User: The target is a plasmid stabilization system protein from the Bacteroidota/Chlorobiota group.

Target: MNFSIVWSEFAESQLDEIYDYYCGEVGKEFAAKFVKGIINEPNKLLTTPFIGQEEELLKGRKIQYRYLVYKNYKLIYSVDLDNGLIRIADVFDTRQNPPKIRRNK

Starting nanobody, numbered sequentially: EVQLVESGGGLVQPGGSLRLSCAASGFTFSSFGMSWVRQAPGKGLEWIGRIRPNGDAEYNPSLQSLVTISRDNSKNTLYLQMNSLRAEDTATYYCARRNFELPGKDYWGQGTTVTVSS

In silico complex, binder last:
């Protein structure tokens, strides 16, 4: 099955926040490279969509969520088999309090 | 769909002031940083500045004393205040939002033209 990657608006807003954070901490060139790395990480899911670990803090929802790790971030995603989509739901900073991952309803 | 519409351009005399607006729709405006960019006739794009969701702004150092970027998240509107305008500030002014799914394909408005002339 051929999959496509779709980023939720919430996940996009998290990328925007991450970019601005690293612009302030390091600089624009680093921030751009760092965010590009996050955007590229899900590409491995196009051939192996279930390789990510199940996200235990989101168990019990209708949708099963999984994650990949890039640096200190979890990329939270789900697989929509009916539409052939990998839906990136969140980019979560693992340095935050873990229960905050539930902020994305 | 993301839509950005600039307004407030026009003819202004040297030394004058002008406030441009950018009306945003099709996305949660309060969650995204926004940018202003300009293009003088026959020239390339010049970055003016960016404003974060919380209102913190950064500027092109060469323009920092002449411009102020602000936003009103309750009205989904981005602003550019320009003061002490000079002939070289004649340009089409655009607002923009980053498109992370298609880098290099940012969302842009149609632009509003500012002409600074005696």
């Amino acid at each position: 099955m051929n999959f496509s990657i779709v980023w939720s608006e919430f996940a996009e807003s998290q990328l925007d926040e991450i970019y601005d954070y690293y612009c302030g901490e390091v600089g624009k060139e680093f921030a751009a490279k760092f965010v590009k790395g996050i955007i590229n990480e899900p590409n491995k899911l196009l051939t192996t969509p279930f390789i990510g670990q199940e996200e235990e803090l989101l168990k019990g929802r209708k949708i099963q969520y999984r994650y990949l790790v890039y640096k200190n971030y979890k990329l939270i995603y789900s697989v929509d088999l009916d539409n052939g989509l990998i839906r990136i739901a969140d980019v979560f900073d693992t340095r935050q309090n873990p229960p905050k991952i539930r902020r994305n309803k | 769909e993301v839509q950005l519409v600039e307004s407030g351009g026009g003819l202004v005399q040297p030394g004058g002031s002008l406030r441009l607006s950018c009306a945003a729709s099709g996305f949660t405006f309060s969650s995204f940083g926004m940018s202003w960019v300009r293009q003088a006739p026959g020239k390339g794009l010049e970055w003016i500045g960016r404003i974060r969701p919380n209102g913190d702004a950064e500027y092109n150092p060469s323009l920092q004393s002449l411009v102020t970027i602000s936003r009103d998240n309750s009205k989904n509107t981005l602003y550019l205040q320009m003061n002490s305008l000079r002939a070289e500030d004649t340009a089409t002014y655009y607002c923009a939002r980053r498109n992370f799914e298609l880098p290099g394909k940012d969302y842009w408005g149609q632009g509003t033209t500012v002409t600074v002339s005696s």

All structures and effects come from comparing computed models of the complex, not from measurements.

The binder's Arg97, in CDR3, forms a salt bridge with target Glu12. Does Arg97Ser reduce predicted affinity?

Reply: Yes, predicted affinity falls sharply, and the mutant cannot be placed reliably on the target. Serine is short and uncharged, so losing the salt bridge is the likely cause.

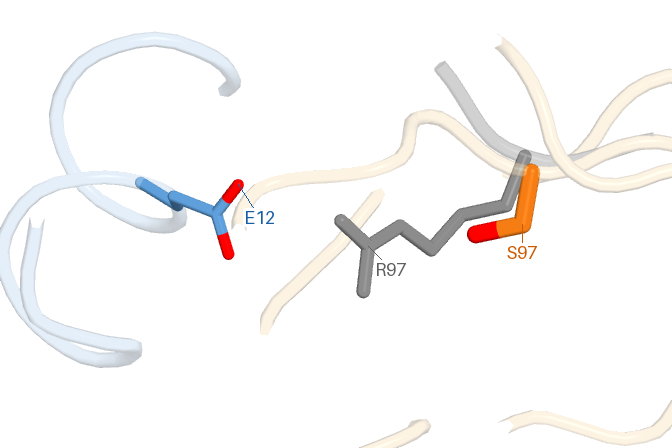
Arg97Ser overlaid on the earlier pose near target Glu12, with the old side chain gray, the new one orange and target residues blue. Here and below, any dashes link polar atoms that lie close in one sampled model; a bond that most other predictions lack is treated as absent in the text.

User: In the binder's CDR1, Phe27 grazes target Glu9, Phe32 lies against target Glu9, Glu12, Ser13 and Asp16, and the Gly33 backbone hydrogen-bonds to target Asp16. In CDR3, Asn99 brushes target Glu12. Does combining Phe27Val, Phe32Leu, Gly33Asn and Asn99Arg sacrifice predicted binding strength?

Reply: Yes, modelled strength drops, and no dependable pose emerges. Disturbing CDR1's fit against the target helix may contribute, but no single mutation can be blamed.

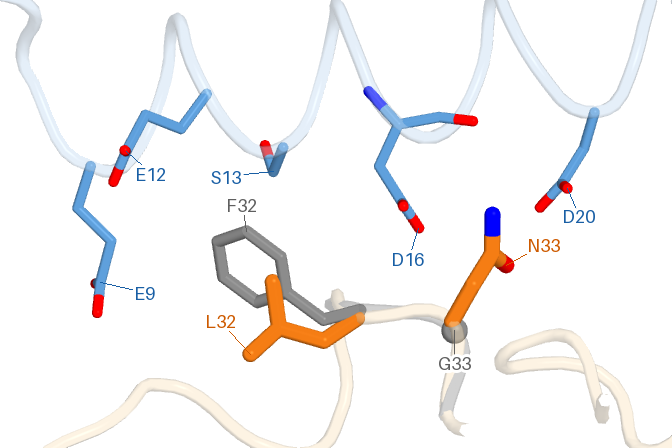
Phe32Leu and Gly33Asn overlaid on the earlier pose near target Glu9, Glu12, Ser13 and Asp16.

User: Binder Phe100, in CDR3, rests against target Leu15, Asp16, Val35 and Ile39. Does Phe100Ile show enhanced predicted affinity over the running best?

Reply: Yes, predicted affinity is enhanced, and this mutant becomes the running best. Ile100 contacts target Leu15, Tyr19 and Val35, although binder Glu101 loses its hydrogen bond to the backbone of target Trp7. A compact, branched side chain may fit this hydrophobic patch better than a ring.

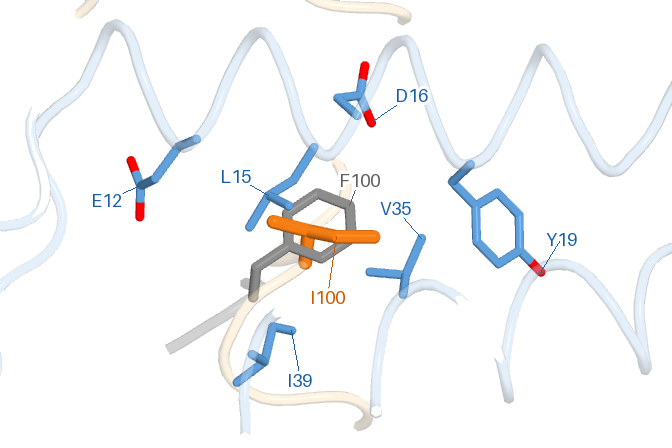
Phe100Ile among target Leu15, Tyr19, Val35 and Ile39.

User: With binder Ile100 now against target Leu15, Tyr19 and Val35, is Ile100Asn a predicted upgrade?

Reply: No, it is a large predicted downgrade, with no trustworthy pose. Asparagine is similar in size but polar, and burying its amide among hydrophobic side chains is probably costly.

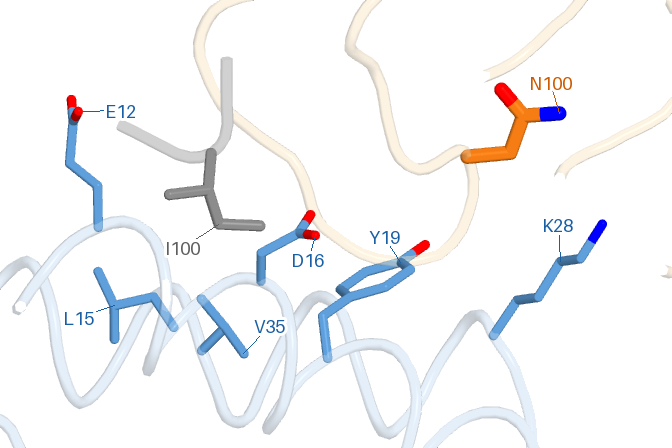
Ile100Asn overlaid on the earlier pose near target Leu15, Tyr19 and Val35.

User: Binder Glu101, in CDR3, touches target Trp7 and the like-charged Glu12. Does Glu101Leu reduce expected affinity?

Reply: Yes, expected affinity drops steeply, and the binder's placement becomes uncertain. Removing a charge repulsion looks helpful, so the contacts do not explain this result.

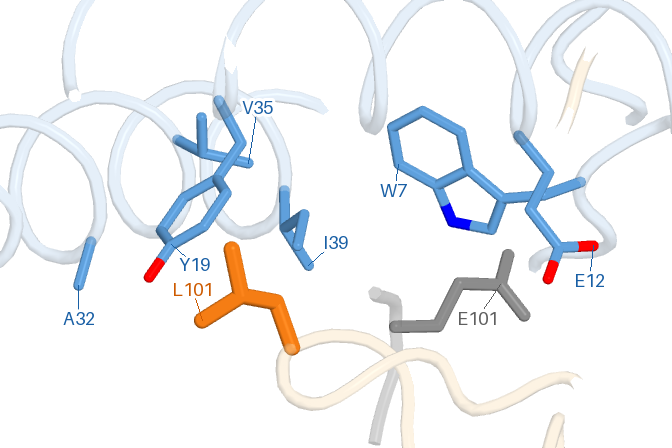
Glu101Leu with target Trp7, Glu12, Tyr19 and Val35.

User: Binder Ser31, in CDR1, only skims target Ser13. Does Ser31Arg sacrifice modelled binding strength?

Reply: Yes, much of the modelled strength is lost, and no convincing complex forms. Serine has little contact to lose, so arginine may be hard to accommodate in this version of the binder, though the cause is unclear.

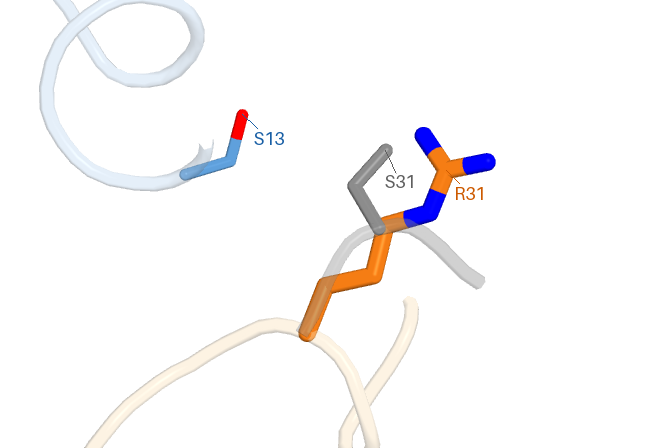
Ser31Arg with target Ser13.

User: Binder Phe27 grazes target Glu9, to which binder Thr28 hydrogen-bonds. The binder's Gly33 backbone bonds to target Asp16, and its CDR2 residue Arg50 forms salt bridges with target Asp16 and Asp20. Do Phe27Tyr, Thr28Val, Gly33Glu and Arg50Lys together enhance predicted affinity?

Reply: No, predicted affinity is greatly diminished, and the pose is unresolved. Valine lacks threonine's hydroxyl, and glutamate brings negative charge toward an acidic surface. Either could hurt, but their effects cannot be separated from the rest.

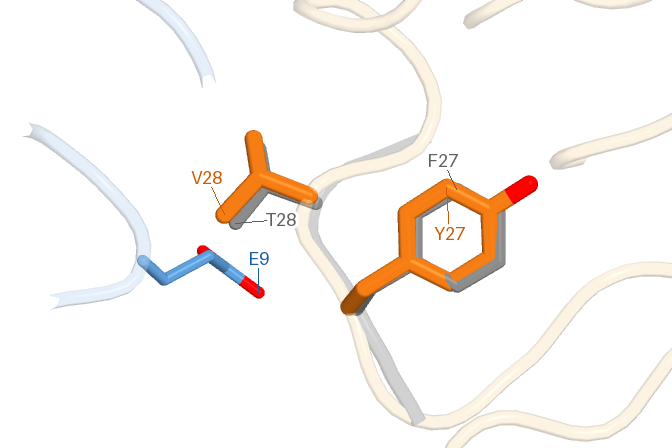
Thr28Val and Phe27Tyr overlaid on the earlier pose near target Glu9.

User: Binder Ile100 sits against target Leu15, Tyr19 and Val35. Is Ile100Leu a predicted upgrade?

Reply: No, it is a severe predicted downgrade, leaving no reliable pose. Leucine is just as large and similarly hydrophobic but branches farther from the backbone, which suggests that shape matters here.

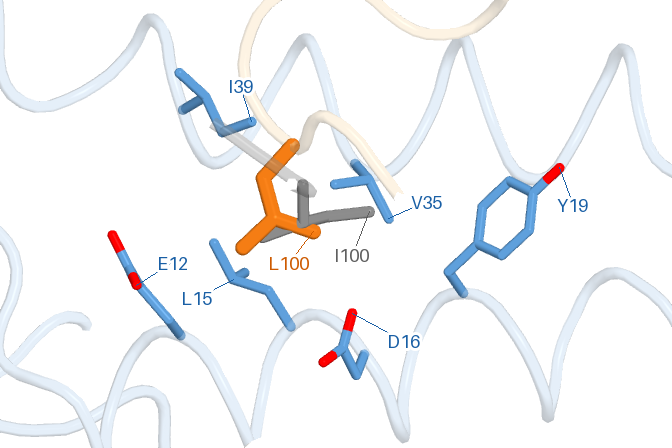
Ile100Leu with target Leu15, Tyr19 and Val35.

User: Binder Arg98, in CDR3, forms salt bridges with target Asp16 and Asp20 and leans on target Tyr19. Does Arg98Phe reduce computed affinity?

Reply: Yes, computed affinity is far lower, and the binder finds no clear position. A ring might still lie against the tyrosine, but it cannot pair with the aspartates, which probably accounts for the loss.

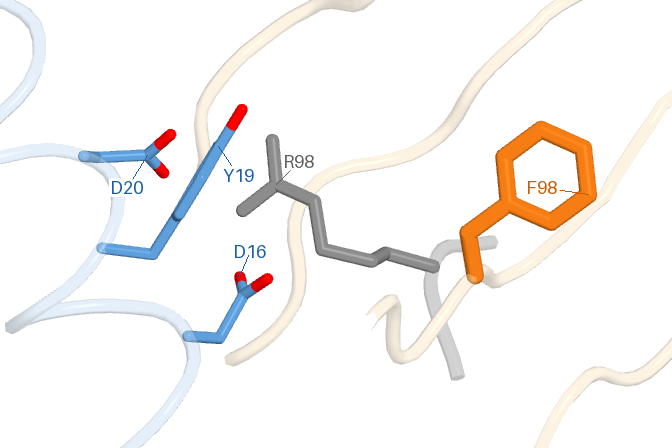
Arg98Phe with target Asp16, Tyr19 and Asp20.

User: Binder Ser31 skims target Ser13, and binder Phe32 covers the target helix from Glu9 to Asp16. Binder Arg98 pairs with target Asp16 and Asp20, while binder Ile100 occupies the hydrophobic patch. Does combining Ser31Gly, Phe32Ser, Arg98Pro and Ile100Val sacrifice predicted strength?

Reply: Yes, predicted strength falls heavily, with no credible pose. Proline removes a charge and constrains the loop, while the other replacements offer less packing surface. Any of these may contribute.

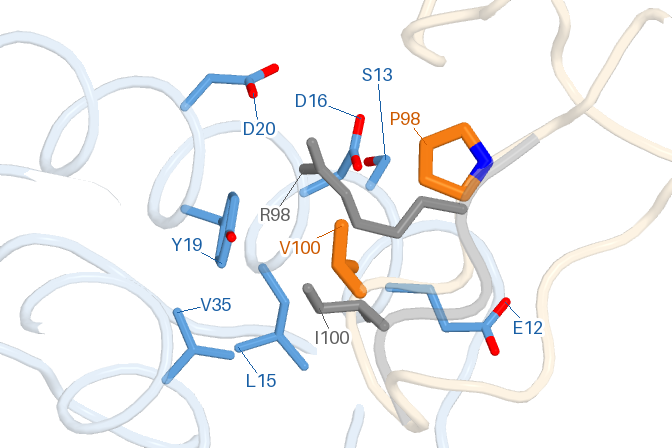
Ile100Val and Arg98Pro overlaid on the earlier pose near target Leu15, Asp16, Tyr19 and Asp20.

User: Binder Ser31 makes only glancing contact with target Ser13. Does Ser31Tyr show enhanced modelled affinity over the running best?

Reply: Yes, modelled affinity is enhanced, and Ser31Tyr joins Phe100Ile in the running best. Tyr31 lies against target Glu9, Phe10 and Ser13, while binder Phe32 loses contact with target Asp16. The broad ring probably helps by covering helix surface that serine cannot reach.

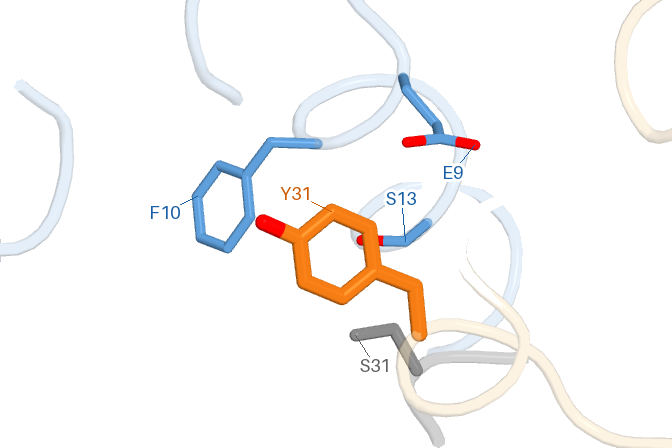
Ser31Tyr beside target Glu9, Phe10 and Ser13.

User: In this running best, binder Glu101 touches and hydrogen-bonds to target Trp7, still close to target Glu12. Is Glu101Leu a predicted upgrade here?

Reply: No, it is a large predicted downgrade. The pose shifts, putting binder Leu101 against target Tyr19, Ala32 and Val35, and binder Leu102 against target Glu12 and Leu15. Binder Arg52 gains a salt bridge with target Asp20, but binder Arg98 loses its hold on target Asp16, Tyr19 and Asp20. The new contacts apparently cannot make up for that loss.

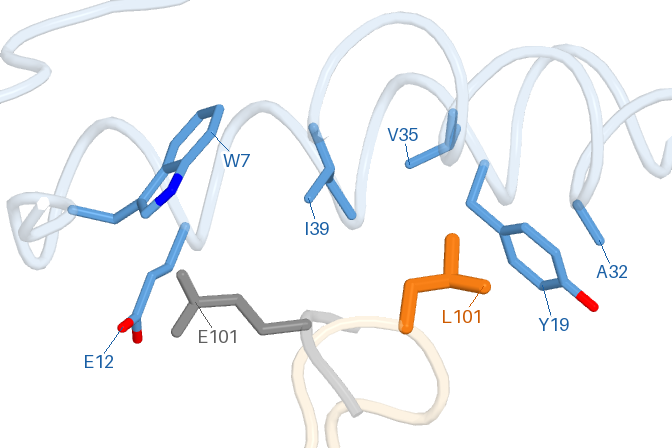
Glu101Leu with target Trp7, Tyr19, Ala32 and Val35.

User: Binder Thr28 hydrogen-bonds to target Glu9, binder Tyr31 and Phe32 cover the helix around target Ser13, and binder Ile100 touches target Glu12, Leu15, Tyr19 and Val35. Do Thr28Pro, Tyr31His, Phe32Leu and Ile100Leu together reduce expected affinity?

Reply: Yes, expected affinity is much lower, and the docking is uncertain. Ile100Leu is a plausible contributor, since it does badly alone. Proline also lacks threonine's hydroxyl and backbone hydrogen-bond donor.

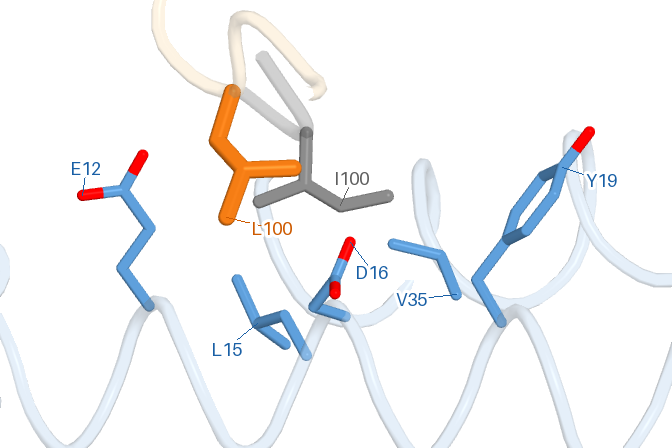
Ile100Leu overlaid on the earlier pose near target Glu12, Leu15, Tyr19 and Val35.

User: Binder Phe27 grazes target Glu9, and binder Phe32 touches target Glu9, Glu12 and Ser13. Binder Arg98 bridges target Asp16 and Asp20, and binder Glu101 bonds to target Trp7. Does combining Phe27Asn, Phe32Tyr, Arg98Ile and Glu101Trp sacrifice computed strength?

Reply: Yes, computed strength drops a long way, and no dependable pose remains. Losing the Arg98 salt bridges is a likely factor, although this mutant does not isolate it.

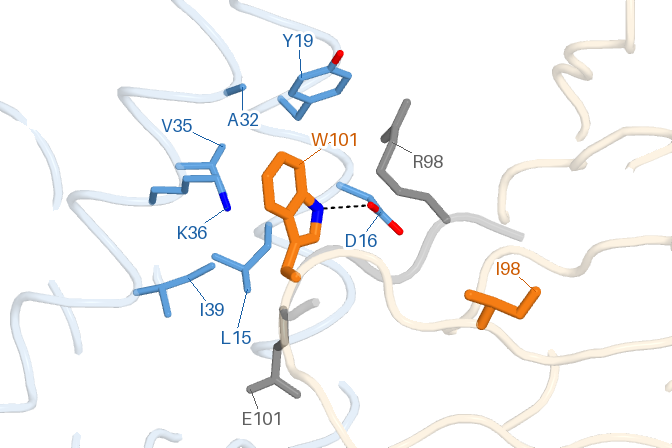
Glu101Trp and Arg98Ile with target Asp16, Tyr19, Val35 and Ile39.

User: Binder Phe32 touches target Glu9, Glu12 and Ser13, and binder Glu101 bonds to target Trp7 near Glu12. The binder's Pro53 in CDR2 and Leu102 in CDR3 make no lasting contact. Do Phe32Arg, Pro53Ser, Glu101Leu and Leu102Ser together enhance predicted affinity?

Reply: Yes, predicted affinity is enhanced, and all four enter the running best. Binder Arg32 touches target Glu12 and Ser13 and forms salt bridges with target Glu12 and Asp16, while binder Arg50 loses its bridge to that aspartate. Binder Leu101 settles against target Trp7, Glu12 and Ile39. Binder Ser53 just reaches target Glu17, and binder Ser102 has no consistent partner.

Adding positive charge and removing negative charge plausibly suits this acidic helix. No mutation earns the credit alone, and since Glu101Leu does badly by itself, its effect seems to depend on the accompanying changes.

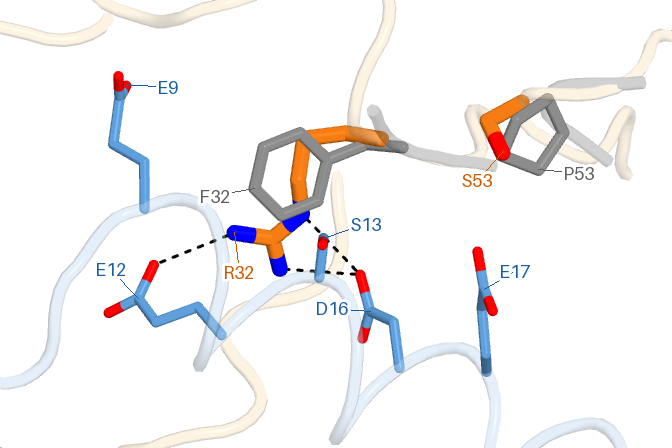
Phe32Arg and Pro53Ser near target Glu12, Ser13, Asp16 and Glu17.

User: Binder Arg98 still pairs with target Asp16 and Asp20 and leans on target Tyr19. Is Arg98Met a predicted upgrade?

Reply: No, it is a predicted downgrade. Met98 keeps the contact with target Tyr19 but loses the salt bridges, suggesting that a long side chain needs the charge as well.

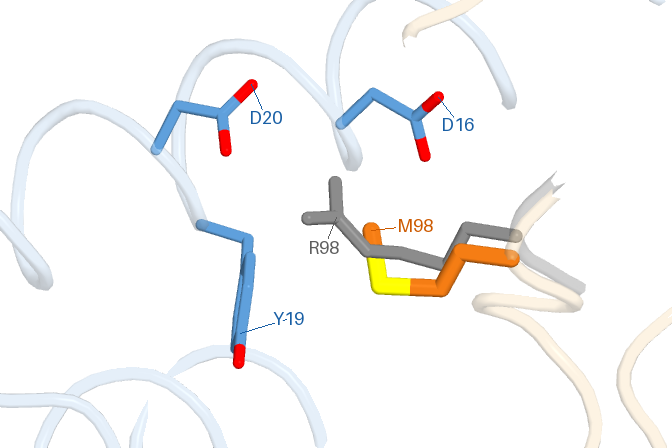
Arg98Met beside target Asp16, Tyr19 and Asp20.

User: Binder Tyr31 lies against target Glu9, Phe10 and Ser13. Does Tyr31Arg reduce modelled affinity?

Reply: No, modelled affinity stays about the same, and the running best keeps tyrosine. Arg31 retains only the contact with target Phe10, but target Asp16 gains packing from binder Arg32 and regains its salt bridge with binder Arg50. These gains may offset the loss. The contrast with Ser31Arg suggests that tolerance for arginine here depends on the surrounding sequence.

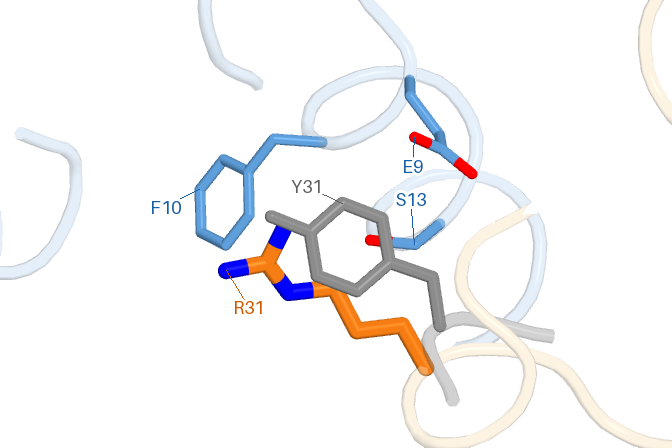
Tyr31Arg beside target Glu9, Phe10 and Ser13.

User: Binder Arg32 touches target Glu12 and Ser13 and forms salt bridges with target Glu12 and Asp16. Does Arg32Lys sacrifice predicted strength?

Reply: No, predicted strength is roughly preserved, and the running best keeps arginine. Lys32 holds the same salt bridges but loses contact with target Ser13. Binder Arg98 adds a hydrogen bond to the backbone of target Asp16, a residue binder Ile100 now touches too. Positive charge seems to matter more than which side chain supplies it.

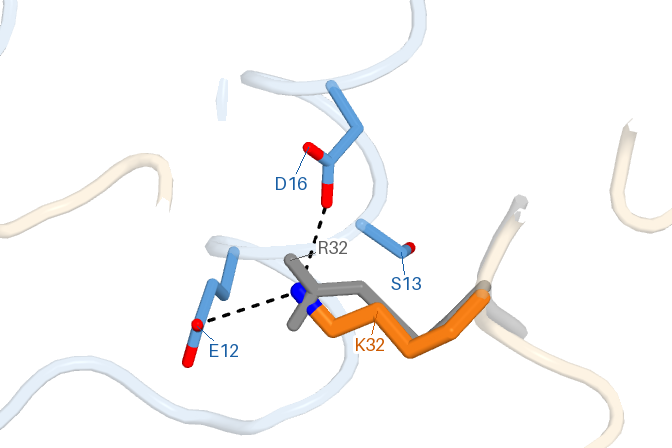
Arg32Lys beside target Glu12, Ser13 and Asp16.

User: Which design is best overall, and what does this target want from a binder?

Reply: The best carries Ser31Tyr, Phe32Arg, Pro53Ser, Phe100Ile, Glu101Leu and Leu102Ser. It is predicted to bind far better than the start, with a confidently modelled interface.

Final sequence: EVQLVESGGGLVQPGGSLRLSCAASGFTFSYRGMSWVRQAPGKGLEWIGRIRSNGDAEYNPSLQSLVTISRDNSKNTLYLQMNSLRAEDTATYYCARRNILSPGKDYWGQGTTVTVSS

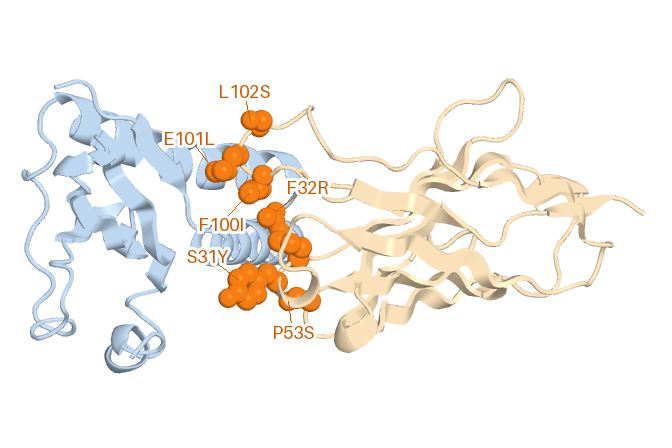
The whole final complex, with the target pale blue, the binder pale orange and side chains that differ from the start as orange spheres.

The predictions favor positive charge along the target's acidic helix. Binder Arg98 pairs with target Asp16 and Asp20, arginine or lysine at binder position 32 pairs with target Glu12 and Asp16, and binder Arg50 reaches target Asp20. They also favor keeping binder Arg97, along with binder Thr28 for hydrogen bonding to target Glu9.

Beside those charges, they favor well-fitted packing. Isoleucine at binder position 100 suits target Leu15, Tyr19 and Val35. Tyrosine at binder position 31 covers target Phe10, though arginine does about as well in the final setting. Binder Leu101 fits against target Trp7 and Ile39, but is favored only alongside its accompanying mutations.

The changes to avoid in the binder, by these predictions, are removing the charge at 97 or 98, placing asparagine or even leucine at 100, and introducing Glu101Leu alone.